# Editing a minibinder against acetolactate synthase

The target is acetolactate synthase from Opitutae, possibly a single domain of it.

Target sequence: MTRLSISRSPGTASVRQFAIYSENKVGRLNDVISNLRGHGVHIMALTTLETTDVTIVRMIPNYPSSARKALEQESFSFVECPIVAVELNTEEDLPIVTSALLEAEINIHYLYPFLSRPNGKSALAMRVEDVDVAIDTLTRRQIKVLSLEDITR

Starting binder sequence: NSSSSSGSGMTPEEAIELIRKLKDAVRKRGEEEGMSKKTQRRYLKMILLELLQDLKDQDSEDLEKVLRIVRDAIEELDEEEQ

This is the structural model for those sequences.
Amino acid sequence: MTRLSISRSPGTASVRQFAIYSENKVGRLNDVISNLRGHGVHIMALTTLETTDVTIVRMIPNYPSSARKALEQESFSFVECPIVAVELNTEEDLPIVTSALLEAEINIHYLYPFLSRPNGKSALAMRVEDVDVAIDTLTRRQIKVLSLEDITR
Amino acid sequence: NSSSSSGSGMTPEEAIELIRKLKDAVRKRGEEEGMSKKTQRRYLKMILLELLQDLKDQDSEDLEKVLRIVRDAIEELDEEEQ
Repeated sequence: MTRLSISRSPGTASVRQFAIYSENKVGRLNDVISNLRGHGVHIMALTTLETTDVTIVRMIPNYPSSARKALEQESFSFVECPIVAVELNTEEDLPIVTSALLEAEINIHYLYPFLSRPNGKSALAMRVEDVDVAIDTLTRRQIKVLSLEDITR
Repeated sequence: NSSSSSGSGMTPEEAIELIRKLKDAVRKRGEEEGMSKKTQRRYLKMILLELLQDLKDQDSEDLEKVLRIVRDAIEELDEEEQ
């Protein structure tokens, strides 16, 4: 039972966000998306922050190591960081999630929905001030926090 | 012997190069749009603050150096406004 399998990553590992920094030119978002897809990377969630001059593409890949290699191979500038991802059964879960973090005094810098449905349910990515405390807080409230294993299937 | 370069953190050299690219992008676009230098500095500062947010939780032995490099760039922008 010792198959080399990425899907056997520890279930507690945090989901990874990649933030890609590039010039804001027509077609740059499509270039990023096309590069990732051309390398077999599935984008589970994506959001952008665009200024007049720069585009920041923040996304969650199904396989972080593959995404890293794809971005490095094409010489994109990027930062990789942990992000908190939670399952939502319904839209009514959103205030439950945000209230839990508020009561714990955990600042949410931004959030964005998943494009995919891990385990068949909606999901929400959140960039928070303290990832470990946030995961603990949400777990104690019976909110399912997605792991890397949850999204690599 | 596993790969010692499997770390995912940005190096100080990569941070310097990224900041340089961002400065060039803001300057080039500012010249095209007729923006003042003050406005260009504000846009660059906003971008560098986003970069600090994305960097703060990197698992990297160089994290403190990288954060210092970005903070120094922001401080430089603030000083240029005087």

However plausible they seem, all structures and binding effects here are computed, not measured.

## The binder's helices across the target's strands

Round 1. Does the binder bind the target better with E50->H + Q53->G + I69->V?

Prediction: No, worse. On binder helix 2, H50 trades a salt bridge with target R58 for a hydrogen bond, and G53 has no side chain to reach target H109. Position 69, on helix 3, makes no lasting contact either way. Either lost interaction could matter. The starting design remains the template, the best design so far, on which each round builds.

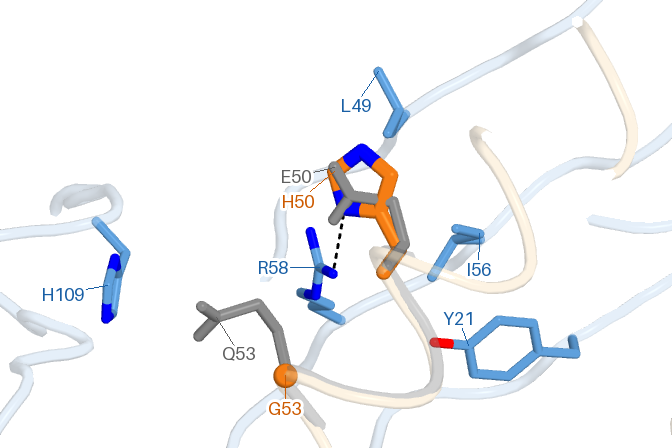
E50->H and Q53->G near target Y21, R58 and H109, with old side chains gray, new ones orange and target residues blue. In every panel, a dashed line is a polar contact in that particular model; the description keeps to bonds found in a majority of the models.

Round 2. Does D57->A do anything to binding at all?

Prediction: Not really, it's neutral. At the end of helix 2, the aspartate rests against target P82 and forms a salt bridge with R127. Alanine instead lies against target C81 and R127, which may offset those losses. The edit is set aside.

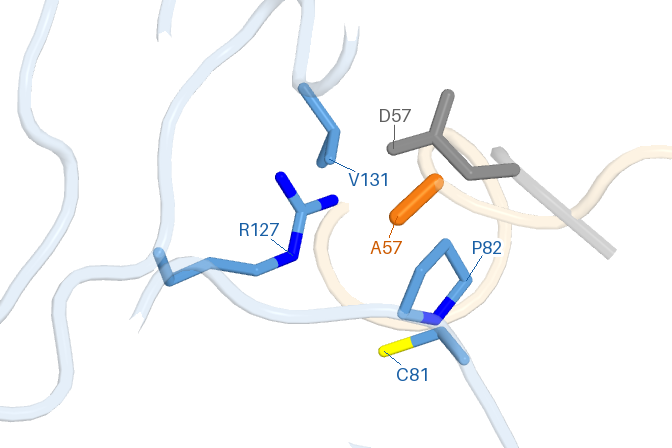
D57->A beside target C81, P82 and R127.

Round 3. Does L22->M impair binding to the target?

Prediction: Yes, binding is impaired. Both side chains reach from helix 1 to target Y21 and V54, although binder M35 loses touch with target T52. Branched leucine may fit this hydrophobic spot better than flexible methionine. The template keeps L22.

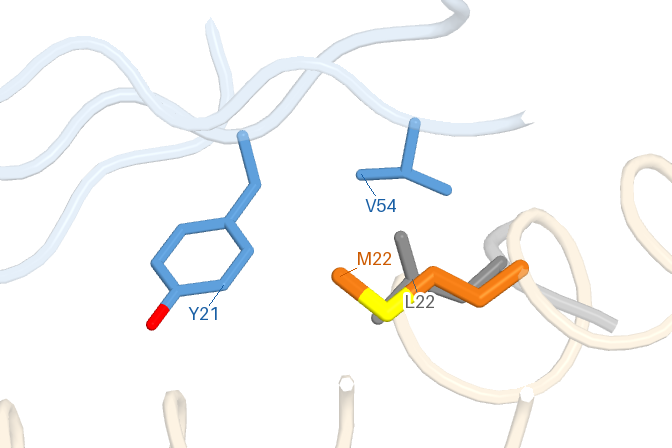
L22->M against target Y21 and V54.

Round 4. Does the M35->R + Y43->N + E50->I variant represent an improvement in binding?

Prediction: Yes, an improvement. Binder loop residue 35 swaps packing against target T52 for a salt bridge with target D53. On helix 2, N43 meets target T52 and hydrogen-bonds to D53, both of which the tyrosine only grazes. I50 gives up the glutamate's bonds to target Y21 and R58 but stays against L49 and I56, natural neighbours for a hydrophobic side chain. No single edit can take the credit, and all three enter the template.

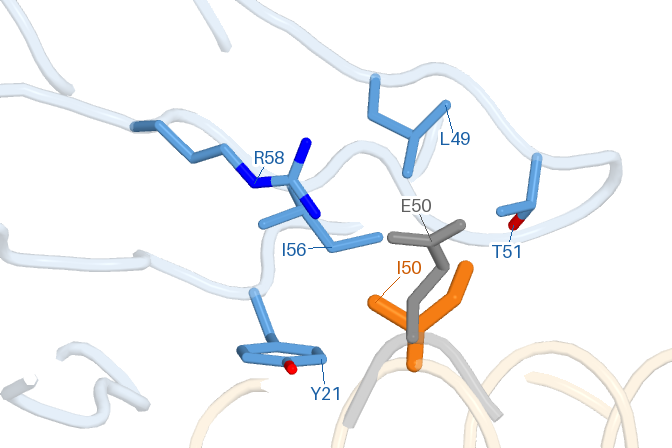
E50->I among target Y21, L49, I56 and R58.

## Around target D53, Y21 and H109

Round 5. Does V26->A weaken or strengthen the association with the target?

Prediction: Weakens it. V26 on helix 1 leans on target D53, which alanine hardly reaches. Binder N43 also loses its hydrogen bond to that aspartate, and packing against target T51 and P82 is reduced. The valine's bulk may help seat the binder, and it stays.

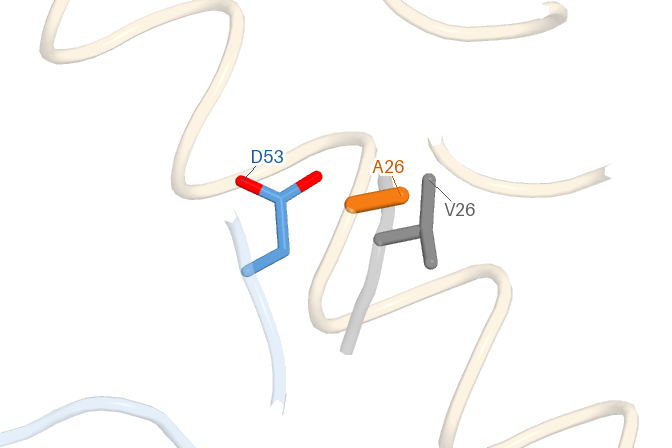
V26->A next to target D53.

Round 6. Suppose I50->V + L51->T + Q53->Y were present. Would this become a poorer binder?

Prediction: Yes, a much poorer one. Along helix 2, V50 still meets target L49 and I56, and Y53 touches target H109 without the glutamine's hydrogen bond. T51 replaces leucine's packing against target Y21 with a hydrogen bond, while binder I47 and D54 lose their contacts with that tyrosine. Disruption around Y21 is a plausible cause, though the edits are not separated. None is kept.

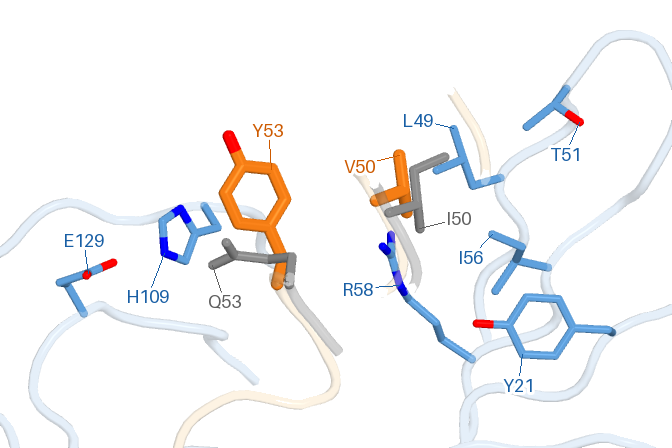
I50->V and Q53->Y near target Y21, L49, I56 and H109.

Round 7. Does the binder bind better with S2->P + S8->G + Q53->D?

Prediction: No, about the same. Positions 2 and 8, in the binder's N-terminal tail, at most brush the target. The new binder D53 forms a salt bridge with target R127, but binder K56 loses its own with target E129 and sits near the like charge of R127. Gain and loss may cancel, and the template is unchanged.

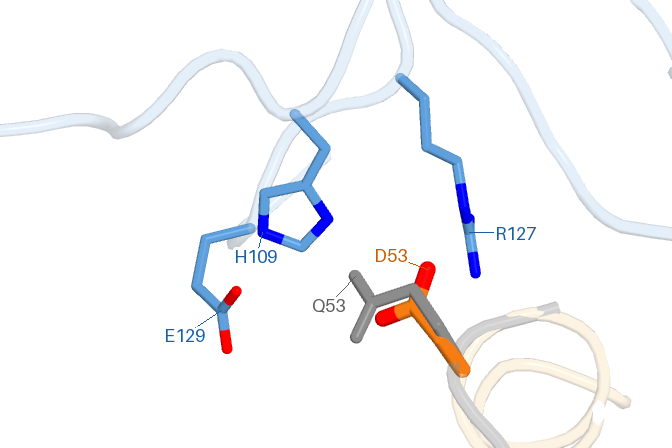
Q53->D near target H109, R127 and E129.

Round 8. Does L22->I + I50->M + L51->N do anything to binding?

Prediction: Yes, it weakens it greatly. In the template, these helical residues cover target Y21, V54, L49 and I56. The variant cannot be placed reliably on the target, so its contacts are unknown. Putting polar asparagine into this hydrophobic patch while reshaping its neighbours may be too disruptive. The edits are dropped.

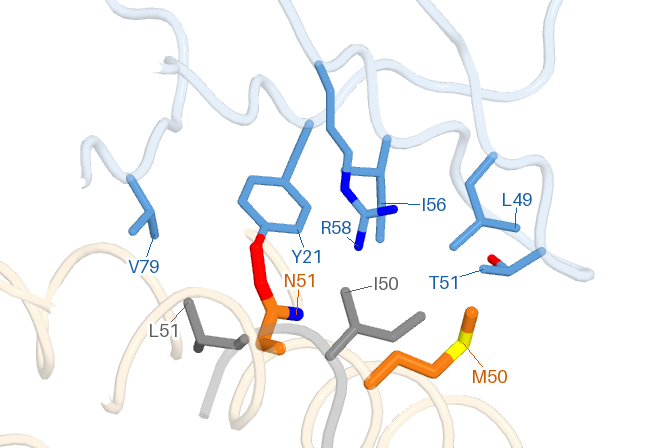
I50->M and L51->N with target Y21, L49 and I56.

Round 9. Does V26->P + L55->F + Q58->E impair binding?

Prediction: Yes, severely. In the template, V26 touches target D53, L55 touches target V79, and Q58 hydrogen-bonds to the backbone of target E80. No trustworthy bound arrangement emerges for the variant. Proline could distort helix 1, phenylalanine could crowd V79, and glutamate could repel E80, but these are chemical guesses. The template stands.

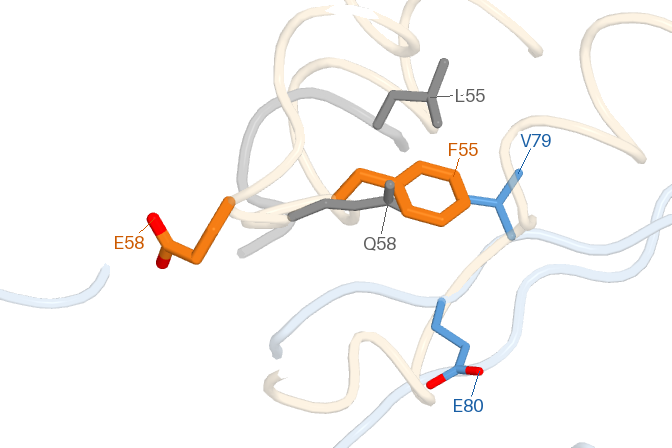
Q58->E and L55->F by target V79 and E80, with the variant overlaid on the template's pose.

## The binder's loops and their neighbours

Round 10. Is the S8->E + R29->Q + R35->S variant an improvement in binding?

Prediction: No, a regression. E8 in the tail makes fuller contact with target R68. Q29 on helix 1 still touches target D53 but lacks the arginine's hydrogen bond to the backbone of target N24, and S35 loses the salt bridge with D53. Removing positive charge beside this acidic loop probably hurts. Both arginines stay.

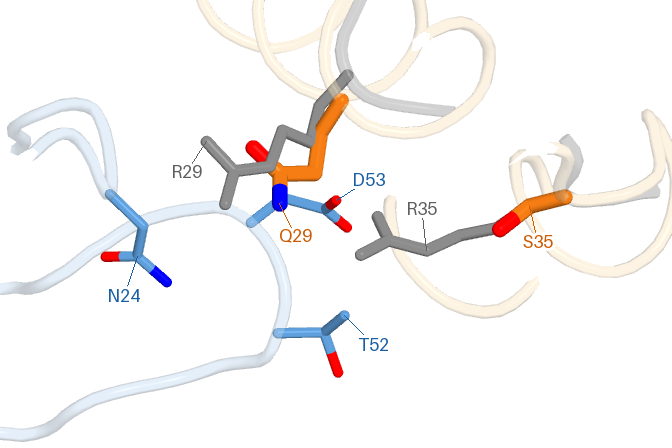
R29->Q and R35->S near target N24, T52 and D53.

Round 11. Does G7->Y weaken or strengthen the association?

Prediction: It does neither. Where glycine has no lasting contact, tyrosine lies against target R68 and E80. Pinning down a flexible tail may cost as much as the new packing gains. The edit is not carried forward.

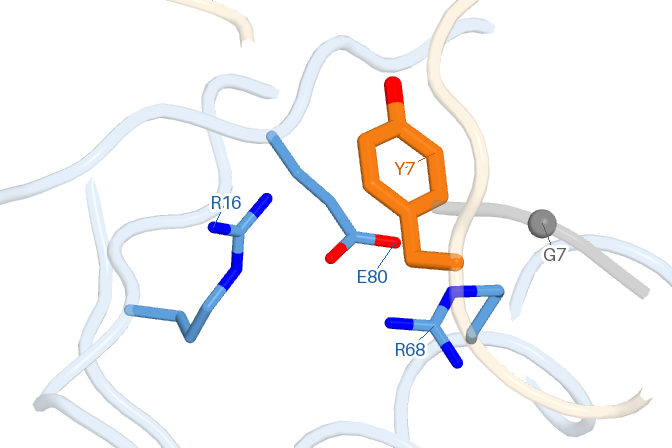
G7->Y beside target R16, R68 and E80.

Round 12. Suppose the binder carried K56->S + D57->F + Q58->L. Would it be a poorer binder?

Prediction: Yes, a poorer one. At the end of helix 2, S56 exchanges a salt bridge with target E129 for a hydrogen bond to R127. F57 spreads over target E80, C81 and P82 but cannot pair with R127's charge. In the following loop, L58 loses the bond to the backbone of target E80. The added hydrophobic contact apparently fails to make up the difference, and the template stays.

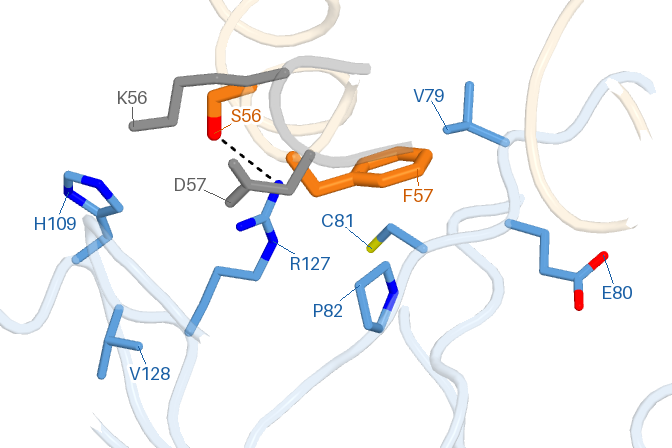
D57->F and K56->S near target E80, C81, P82 and R127.

Round 13. Does the binder bind better with V26->M + R29->K + L55->F?

Prediction: No, far worse. M26 touches target V54 as well as D53, K29 preserves the arginine's contacts, and F55 still meets target V79. Binder I50 slips off target L49, but the contacts hardly explain so large a drop. L55->F also appears in round 9, which makes it a suspect without isolating it. All three edits are discarded.

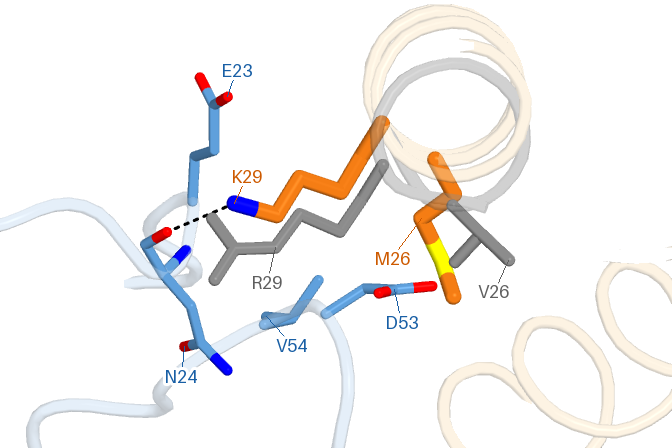
R29->K and V26->M near target N24, D53 and V54.

## Along helix 2, from target R127 to T51

Round 14. On the present template, does D57->A do anything to binding?

Prediction: Yes, it strengthens it. As in round 2, alanine gives up target P82 and the R127 salt bridge to nestle against C81 and R127. Elsewhere, binder S8 gains a hydrogen bond to target R16, binder Q58 meets target V79, and binder K56 parts from target E129. The same local exchange is neutral in round 2, so the benefit seems to depend on the round 4 edits. A57 joins the template.

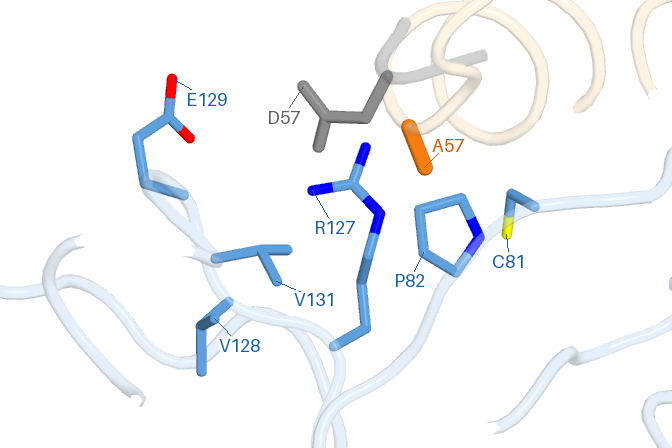
D57->A among target C81, P82, R127 and E129.

Round 15. Does S4->R + Q53->D + Q58->M impair binding?

Prediction: No, it improves binding. R4 in the tail loses serine's hydrogen bond to target E72, and M58 stays against target V79 without the bond to E80. Binder D53 keeps its backbone hydrogen bond to target R127, adding a salt bridge with it and a hydrogen bond to target H109. That pairing is an attractive explanation, but Q53->D is never tested alone and belongs to a neutral set in round 7. All three edits enter the template.

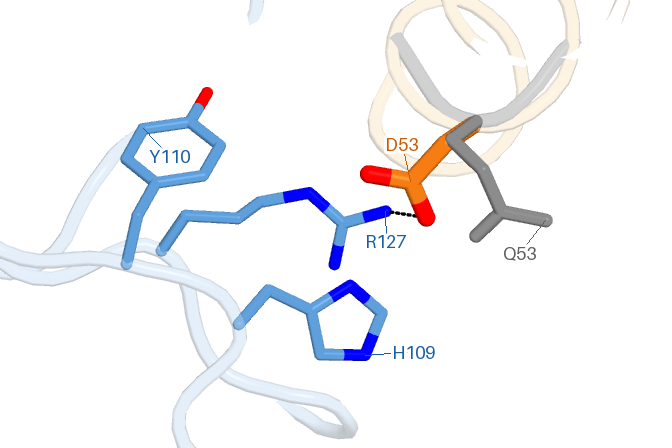
Q53->D beside target H109, Y110 and R127.

Round 16. Does the G7->N + K28->R + M46->E variant represent an improvement?

Prediction: No; binding is neither better nor worse. N7 loses a glancing contact with target R68, and E46 on helix 2 touches target T51 just as methionine does. On helix 1, R28 forms a salt bridge with target E23 that lysine lacks, perhaps too exposed to water to add much. The edits are left out.

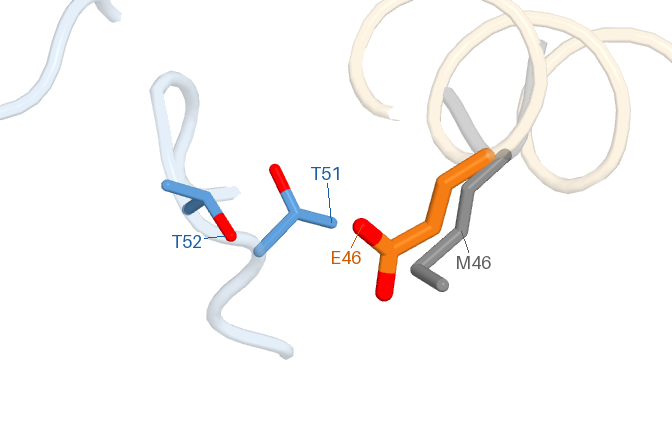
M46->E next to target T51 and T52.

## The whole interface

The best design carries S4->R + M35->R + Y43->N + E50->I + Q53->D + D57->A + Q58->M. It is predicted to bind far better than the start, with a confidently modelled interface.

Final binder sequence: NSSRSSGSGMTPEEAIELIRKLKDAVRKRGEEEGRSKKTQRRNLKMILLILLDDLKAMDSEDLEKVLRIVRDAIEELDEEEQ

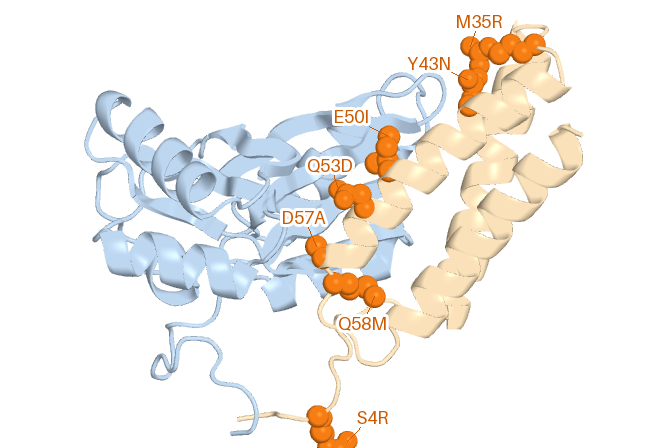
The final complex, with the target pale blue, the binder pale orange and side chains that differ from the start as orange spheres.

The predictions favor a hydrophobic centre: binder L22, I47 and L51 around target Y21, I50 against target L49 and I56, and L55 against target V79. Within it, binder D54 bonds to target Y21 and R58. On one flank, the target's T52 and D53 suit valine at binder position 26, arginines at 29 and 35, and asparagine at 43. On the other, target R127 suits aspartate at binder position 53 and a small alanine at 57, though their benefit appears to depend on the rest of the design.

The predictions disfavor methionine at binder position 22 and alanine at 26. Less certainly, since these edits come in groups, they argue against polar residues at 51, phenylalanine at 55, proline at 26 and removing the arginines beside target D53. An extra contact in the tail or at the rim is not enough, by itself, to expect tighter binding.